# Side-chain choices for a minibinder against a Pseudomonas DUF1795 protein

A phenylalanine on one strand of the target, with an arginine two positions along, is the landmark of this site, which spans several strands and a neighboring helical stretch. The target is a DUF1795 domain-containing protein from Pseudomonas, and the binder is a 63-residue minibinder.

Target sequence: MAAYLTQDLTLELGDETPEDTSMNMLAFRERGTSLVIARSPLPLGQTLQDFYQQQLTQLRERLGATISEPQAAIAGVARDIQGLETSLHFKRGEVLSYQRQLVYVLNGQNRFVALSYTKQTPLQAADLAHWEAIKAGLRLN

Starting binder sequence: GAIFESFDEDDEFYIYRYRSPDSRYHFELLVPKDGKGQLFLIVYDADGKILAVPAITDASFLN

Predicted complex (target, then binder):
Amino acid sequence: MAAYLTQDLTLELGDETPEDTSMNMLAFRERGTSLVIARSPLPLGQTLQDFYQQQLTQLRERLGATISEPQAAIAGVARDIQGLETSLHFKRGEVLSYQRQLVYVLNGQNRFVALSYTKQTPLQAADLAHWEAIKAGLRLN
Amino acid sequence: GAIFESFDEDDEFYIYRYRSPDSRYHFELLVPKDGKGQLFLIVYDADGKILAVPAITDASFLN
């Protein structure tokens, strides 16, 4: 993999393939929602489900988050993203956060990816329709 | 790299606060005081709105 693309430019990186530690933050300002894409290595010997359930347990127990039971989700134009989805909300200080999360990893890639679609008030039908469209339109690179 | 701004704590966490270099984002890294469980990263926009609480296994994003 010799090229790395951003919205502004393409980097030609020769023979080196760096670890991408970036996070993407997109704002839908007229909707009042945002989308964050986060990445990390999946710990050795853990499945997606084990890792994500451990994360959700910590969020519930240590941050007081209200979290639905994660459900299997299939996403992408090619329906080739098999992951887990949950809804959650929590309060930190006086700040409220309502989210839908999709998490996935590709077999053999050892890369955990989380998409978080967030609003400061409960997600309404129009927000959920937008979230569903985002998931349905994903393409793996 | 994120720019360290302050340290705080509550009963359960050490709290390290950072901002992005362009000041569009702020971060809180929550480190459990008992040394158990995982780190939490809370991502805020410039207005203090929470954008995400991504899972992390380390804090390399902030460096």

All structures here are predicted, and every verdict on binding is computed from their interfaces, with nothing measured. Each variant is made from the working design, meaning the best one so far, and is compared with it. Replacements are always in the binder.

## 1. L51A

L51, on binder strand 5, rests against target V36 and makes a backbone hydrogen bond to target T118. With alanine there, the variant ranks worse, and the model cannot place the binder with confidence. The starting interface may depend on leucine's nonpolar contact, and leucine stays.

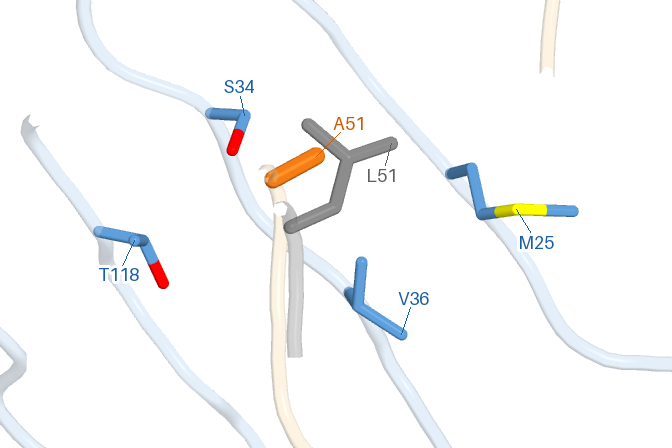
L51A near target M25, S34, V36 and T118, with the old side chain in gray, the new one in orange and target residues in blue. Each close-up shows one of several predicted models, with close polar atoms joined by dashes; some don't hold up in repeat predictions, and the text doesn't count them.

## 2. L41I

On strand 4, L41 only grazes target M23. Isoleucine ranks about the same and is not kept. It has no stable contact of its own, while small shifts appear elsewhere, including a hydrogen bond from binder Q38 to target Q55. So marginal a position probably accepts either isomer.

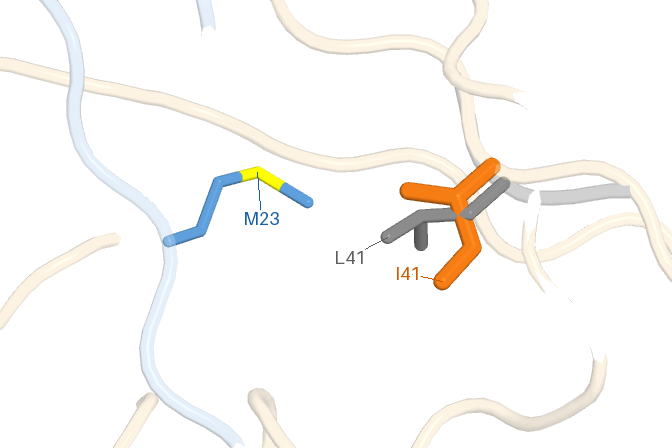
L41I beside target M23.

## 3. K49L/L51T

Binder loop residue K49 lies against target Q120, while L51 meets target V36 and T118. The predicted effect of replacing both is negative, so the starting design stands. No reliable binding arrangement emerges. Losing leucine may matter as it seems to in variant 1, but the two replacements cannot be separated.

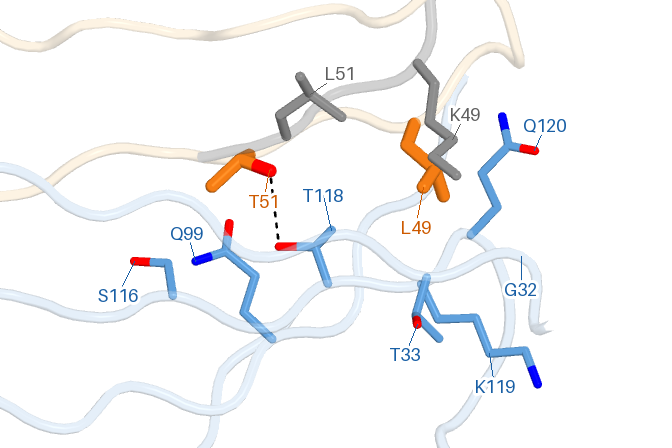
K49L/L51T with target residues including S116, T118, K119 and Q120.

## 4. P54M

P54 sits in strand 5, in contact with target A38. Methionine makes this a better predicted binder, and the variant becomes the working design.

M54 keeps the A38 contact and also reaches target M23. Elsewhere, binder I42 gains target F90, binder V53 gains target L88, and binder A55 forms a backbone hydrogen bond to target Q55. Proline restricts the backbone and lacks an amide hydrogen, so the benefit may come from a better-seated strand as well as a longer nonpolar side chain.

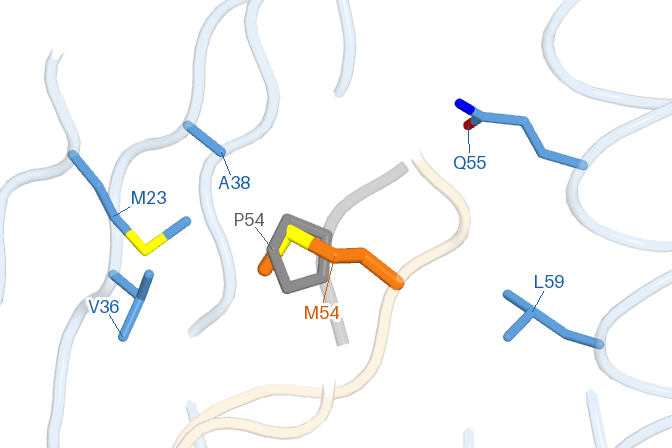
P54M among target M23, V36, A38, Q55 and L59.

## 5. F13Q/A55V

F13, on strand 2, leans on target R62 and L63, and binder A55 touches and hydrogen-bonds to target Q55. This pair ranks worse and is dropped.

Q13 hydrogen-bonds to R62 but gives up the ring's packing, while V55 touches target F51 and Q55. The salt bridge from binder D34 to target R62 disappears, and binder R17 approaches the like-charged target R92. These changes could explain the loss, though neither replacement can be singled out.

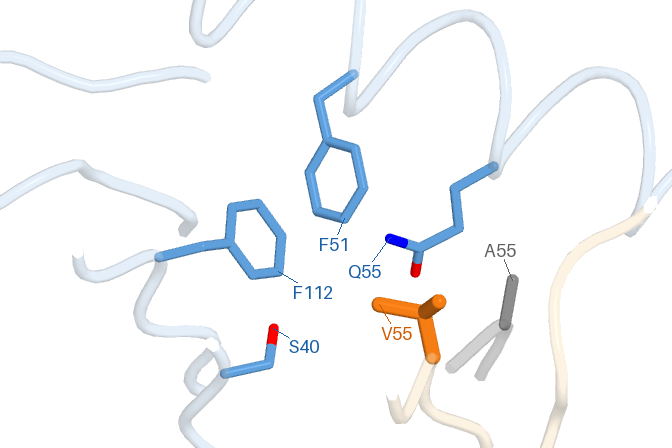
A55V with target S40, F51, Q55 and F112.

## 6. L51R

In the working design, L51's steady contact is its backbone hydrogen bond to target T118. The arginine variant is less likely to bind, by the model, and is set aside. R51 keeps that bond, touches target S34 and hydrogen-bonds to the backbone of target G32. The contacts do not explain the drop, though partly burying a charge may be costly.

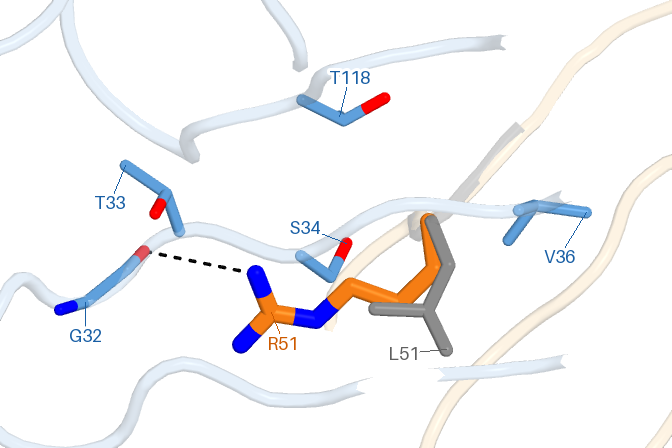
L51R near target G32, S34, V36 and T118.

## 7. I50E

From the loop before strand 5, I50 nestles against target F90, V95 and S97. Glutamate has a negative predicted effect, so isoleucine remains. E50 still meets F90 and S97 and adds a backbone hydrogen bond to target Q120, but it loses V95, and binder V53 loses target L88. A carboxylate is probably ill suited to this largely nonpolar patch.

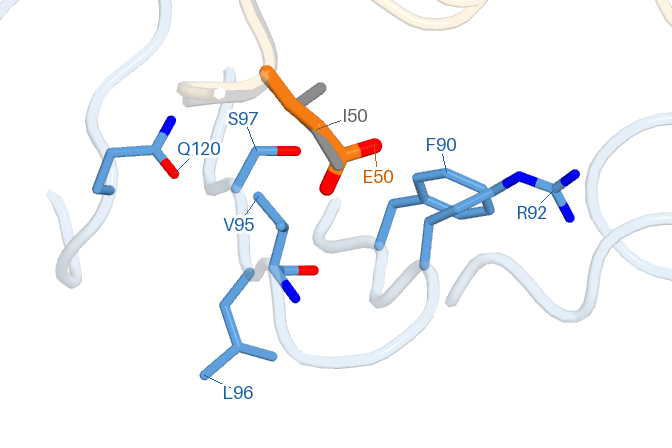
I50E with target F90, V95, S97 and Q120.

## 8. Y25M

Binder Y25, on strand 3, contacts target M25, which happens to share its number. The replacement gives a poorer predicted binder and is not retained. The new methionine still touches target M25, but binder F27 loses its contact with that residue as binder L51 gains one. A flat ring may support the target's methionine better than another flexible chain does.

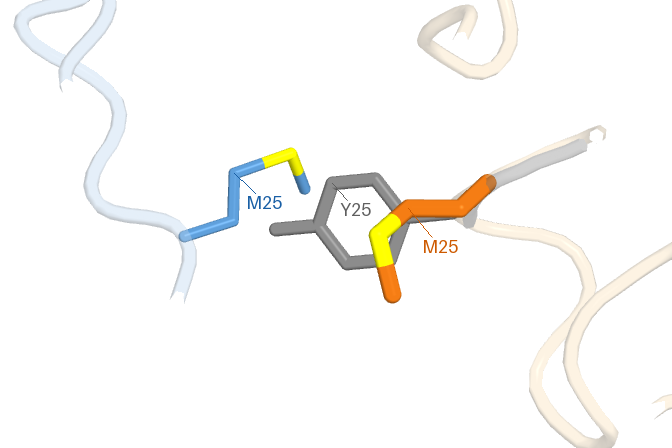
Binder replacement Y25M beside target M25.

## 9. I42W

I42 projects from strand 4 onto target F90 and R92. Tryptophan ranks far worse and is discarded. The model finds no dependable placement for the binder, so there are no new contacts to inspect. Most likely the indole is too large for the space that isoleucine fills.

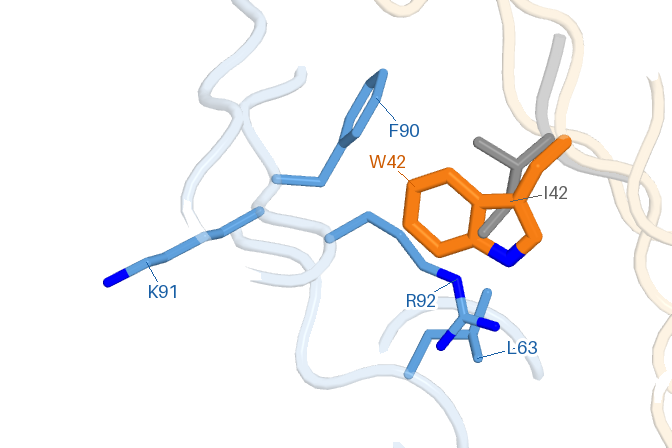
I42W near target L63, F90, K91 and R92.

## 10. Q38P/Y44W

Binder loop residue Q38 only brushes target F51, Q55 and Q58, and Y44 on strand 4 makes similarly faint contact with target R92. Together the replacements have a positive predicted effect, and both join the working design.

P38 settles against Q58, and W44 covers target R92 and V95. Binder V53 gains a backbone hydrogen bond to target Q99, although binder L30 and V43 lose their contacts with target R92 and M25, respectively. Proline may steady the loop, and the broad indole suits an arginine neighbor, but the credit belongs to the pair.

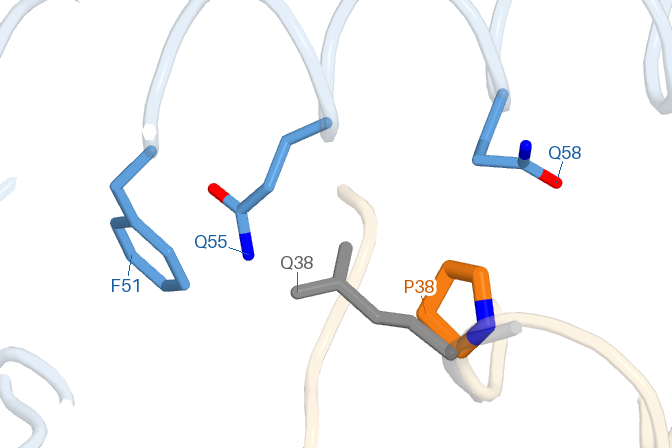
Q38P with target F51, Q55 and Q58.

## 11. L51Y

L51 still holds target T118 through a backbone hydrogen bond. With tyrosine the predicted effect is neutral, and the working design keeps leucine. Y51 preserves that bond, adds another backbone hydrogen bond to target S34, and lies against target A27 and S34. There appears to be room for a ring, but the extra contacts bring no evident benefit.

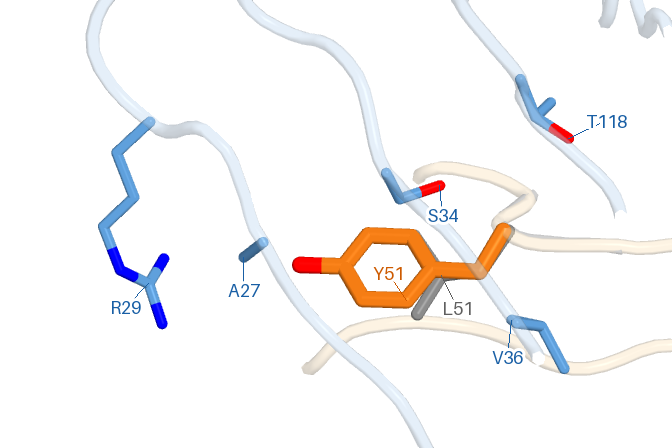
L51Y among target A27, R29, S34, V36 and T118.

## 12. F40E/M54L

F40, on strand 4, spans the target's helical residues Q58, L59, R62 and L63, while binder M54 touches target M23. The variant is a far poorer predicted binder and goes no further. Its bound position is uncertain. Putting a charge against target L59 and L63 is a plausible cause, although M54L may contribute.

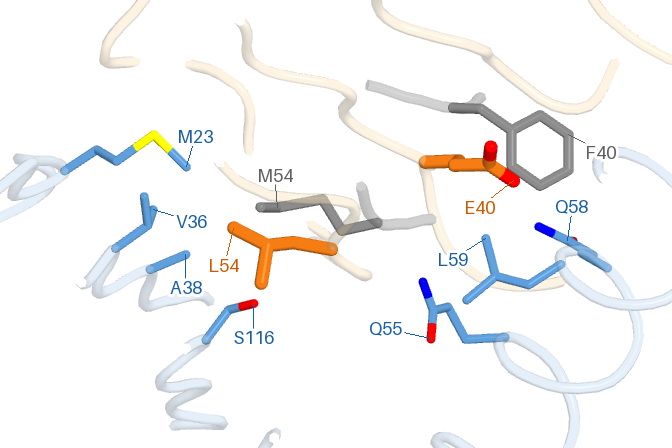
F40E/M54L with target M23, A38, Q55, Q58 and L59.

## 13. L51A

Alanine replaces L51, whose steady link is the backbone hydrogen bond to target T118, in a working design carrying Q38P/Y44W/P54M. The variant ranks better and is carried forward.

A51 keeps the bond, while binder A55 gains target L59 and binder S60 gains target T21. The same replacement ranks worse in variant 1, where the original leucine touches target V36. With that contact already gone and more support elsewhere, a small side chain may let the binder settle more closely. A replacement's value can depend on the rest of the sequence.

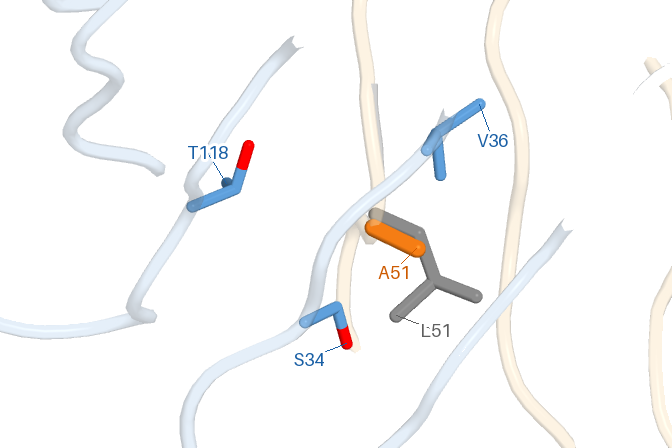
L51A near target S34, V36 and T118.

## 14. F40I

Binder F40 lies across target Q58, L59, R62 and L63. Isoleucine leaves the ranking essentially unchanged, so phenylalanine stays. I40 reaches the same residues, and binder K36 and P38 gain backbone hydrogen bonds to Q58, while binder F13 and T57 lose some packing. Alongside variant 12, this suggests that nonpolar bulk matters more here than aromaticity.

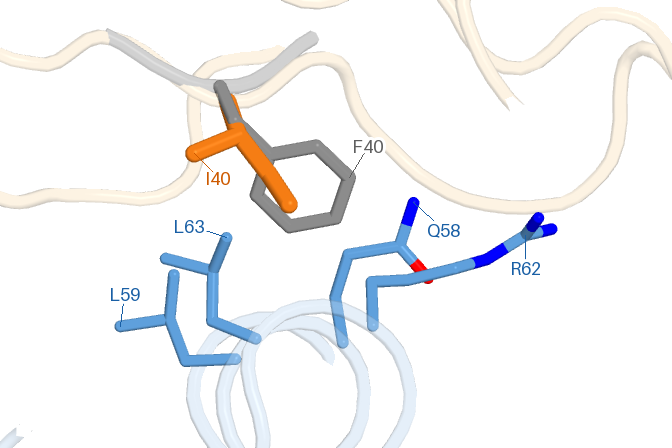
F40I against target Q58, L59, R62 and L63.

## 15. A51R

A51 contributes the backbone hydrogen bond to target T118. By the model, arginine makes the design less likely to bind, and alanine is retained. R51 keeps the bond and adds packing and a backbone hydrogen bond with target S34. As in variant 6, the contacts alone give no explanation. Since tyrosine is tolerated in variant 11, charge is a likelier problem than size alone.

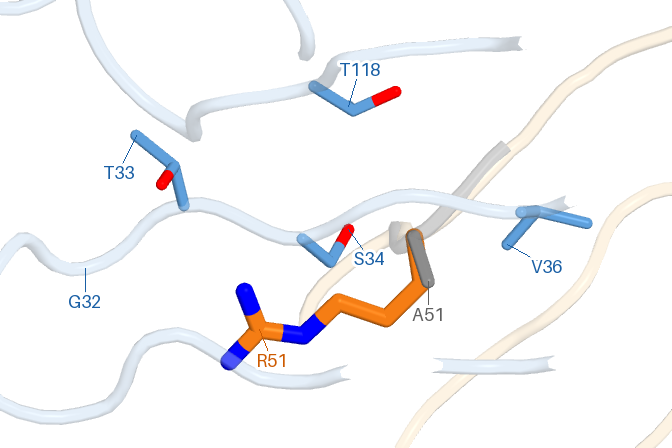
A51R with target G32, T33, S34, V36 and T118.

## 16. V53H

V53, in the middle of strand 5, sits against target L88 and F90 and makes a backbone hydrogen bond to target Q99. Histidine ranks worse and is not adopted. H53 keeps that bond, touches target L59, F90 and Q99, and hydrogen-bonds to target S97, but it loses L88. The new bond probably fails to repay the burial of a polar ring.

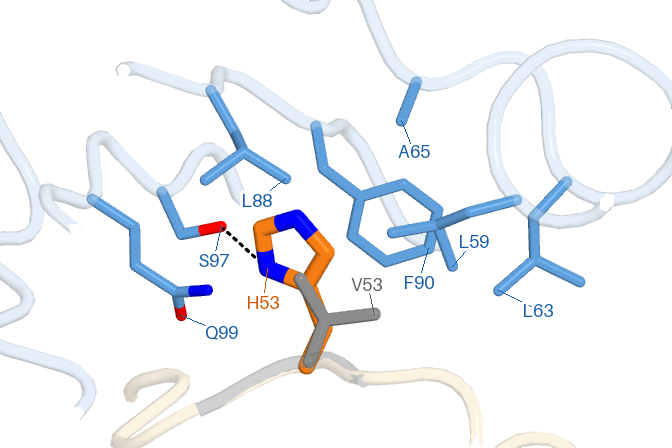
V53H among target L59, L88, F90, S97 and Q99.

## 17. F61I

F61, in the binder's C-terminal loop, rests on target M23. The isoleucine variant is about as likely to bind, by the model, and the working design is unchanged. I61 touches target M23 and A38, and binder F27 also reaches M23, while binder T57 and S60 lose their contacts with target F51 and T21. The gains and losses may simply cancel.

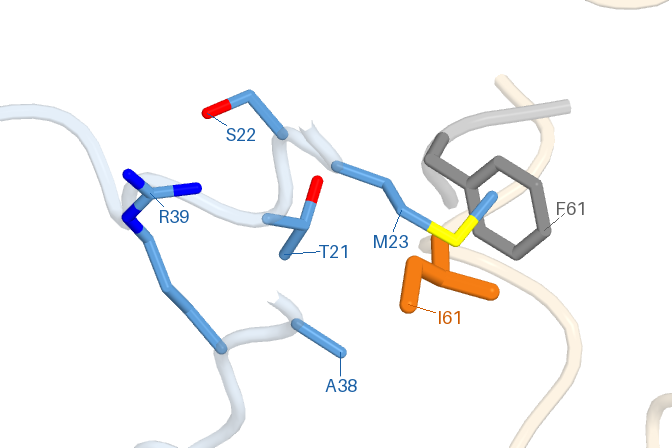
F61I near target T21, M23 and A38.

## 18. V53Y/T57M

Binder V53 contacts target L88, F90 and Q99, and binder loop residue T57 touches target F51. The predicted effect is strongly negative, and neither replacement is kept.

Y53 spreads over target L88, H89, F90, S97 and Q99 and hydrogen-bonds to the target backbone. M57 still meets F51, while binder A55 loses target L59. A large ring at position 53 may wedge the strand out of place, which would fit the histidine result, but T57M could share the blame.

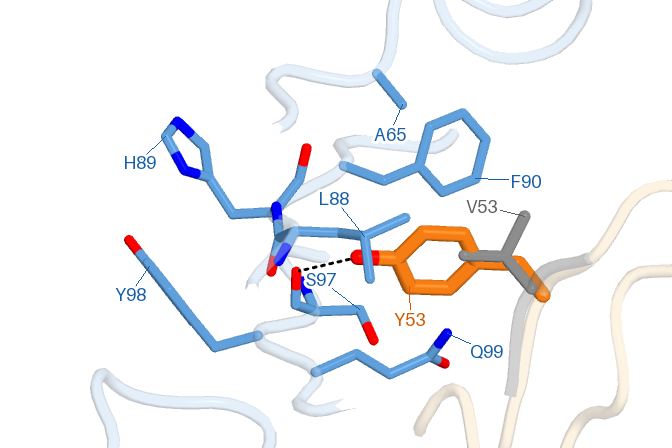
V53Y with target L88, H89, F90, S97 and Q99.

## 19. I42V

Binder I42 contacts target F90 and R92, and valine shortens it by one carbon. The variant ranks about level with the working design, which keeps isoleucine. V42 holds on to F90 and lets go of R92. Taken with I42W, this suggests that the position tolerates a little empty space much more readily than extra bulk.

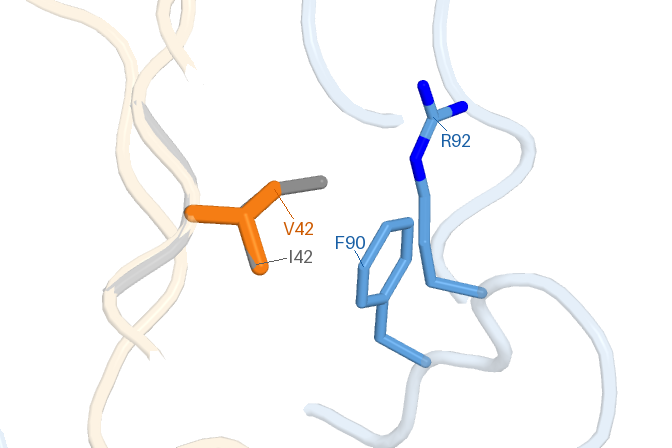
I42V beside target F90 and R92.

## The best design and what the target wants

The best design overall is variant 13, which carries Q38P/Y44W/L51A/P54M. It ranks far better than the start, and its interface is predicted with confidence.

Final binder sequence: GAIFESFDEDDEFYIYRYRSPDSRYHFELLVPKDGKGPLFLIVWDADGKIAAVMAITDASFLN

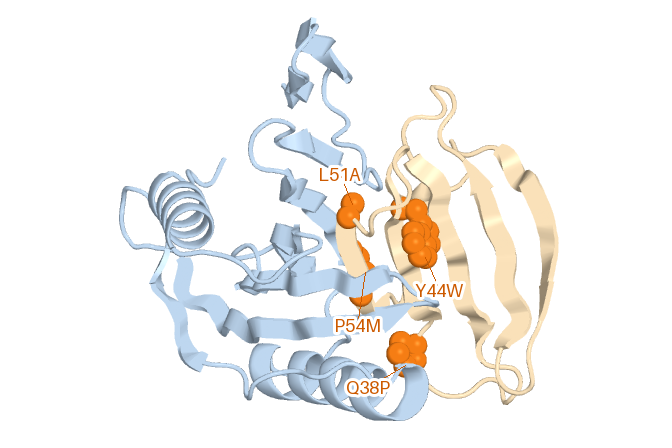
The whole final complex, with the target in pale blue, the binder in pale orange and the side chains that differ from the start as orange spheres.

The predictions favor a binder whose strand 5 makes backbone hydrogen bonds from positions 51, 53 and 55 to target T118, Q99 and Q55. Methionine is preferred to proline at binder position 54, facing target A38. At binder position 51, leucine does better than alanine in the starting design, but alanine is favored once the other retained replacements are present.

Around target F90, the model prefers compact, branched nonpolar side chains: isoleucine or valine at binder position 42, isoleucine at 50 and valine at 53. The target's helical face from Q58 to L63 suits phenylalanine or isoleucine at binder position 40, with binder F13 alongside. Binder P38 and W44 are favored as a pair. Tyrosine outranks methionine at binder position 25, while position 61 accepts phenylalanine or isoleucine against target M23. The best design also keeps salt bridges from binder E28 and D34 to target R92 and R62, although no variant replaces those residues.

The predictions argue against glutamate at binder position 50, arginine at 51, tryptophan at 42 and histidine at 53. Glutamate at 40 and tyrosine at 53 are also suspect, though each appears only in a pair. Added contacts often bring no predicted gain here, and a side chain's size and polarity appear to be the better guide.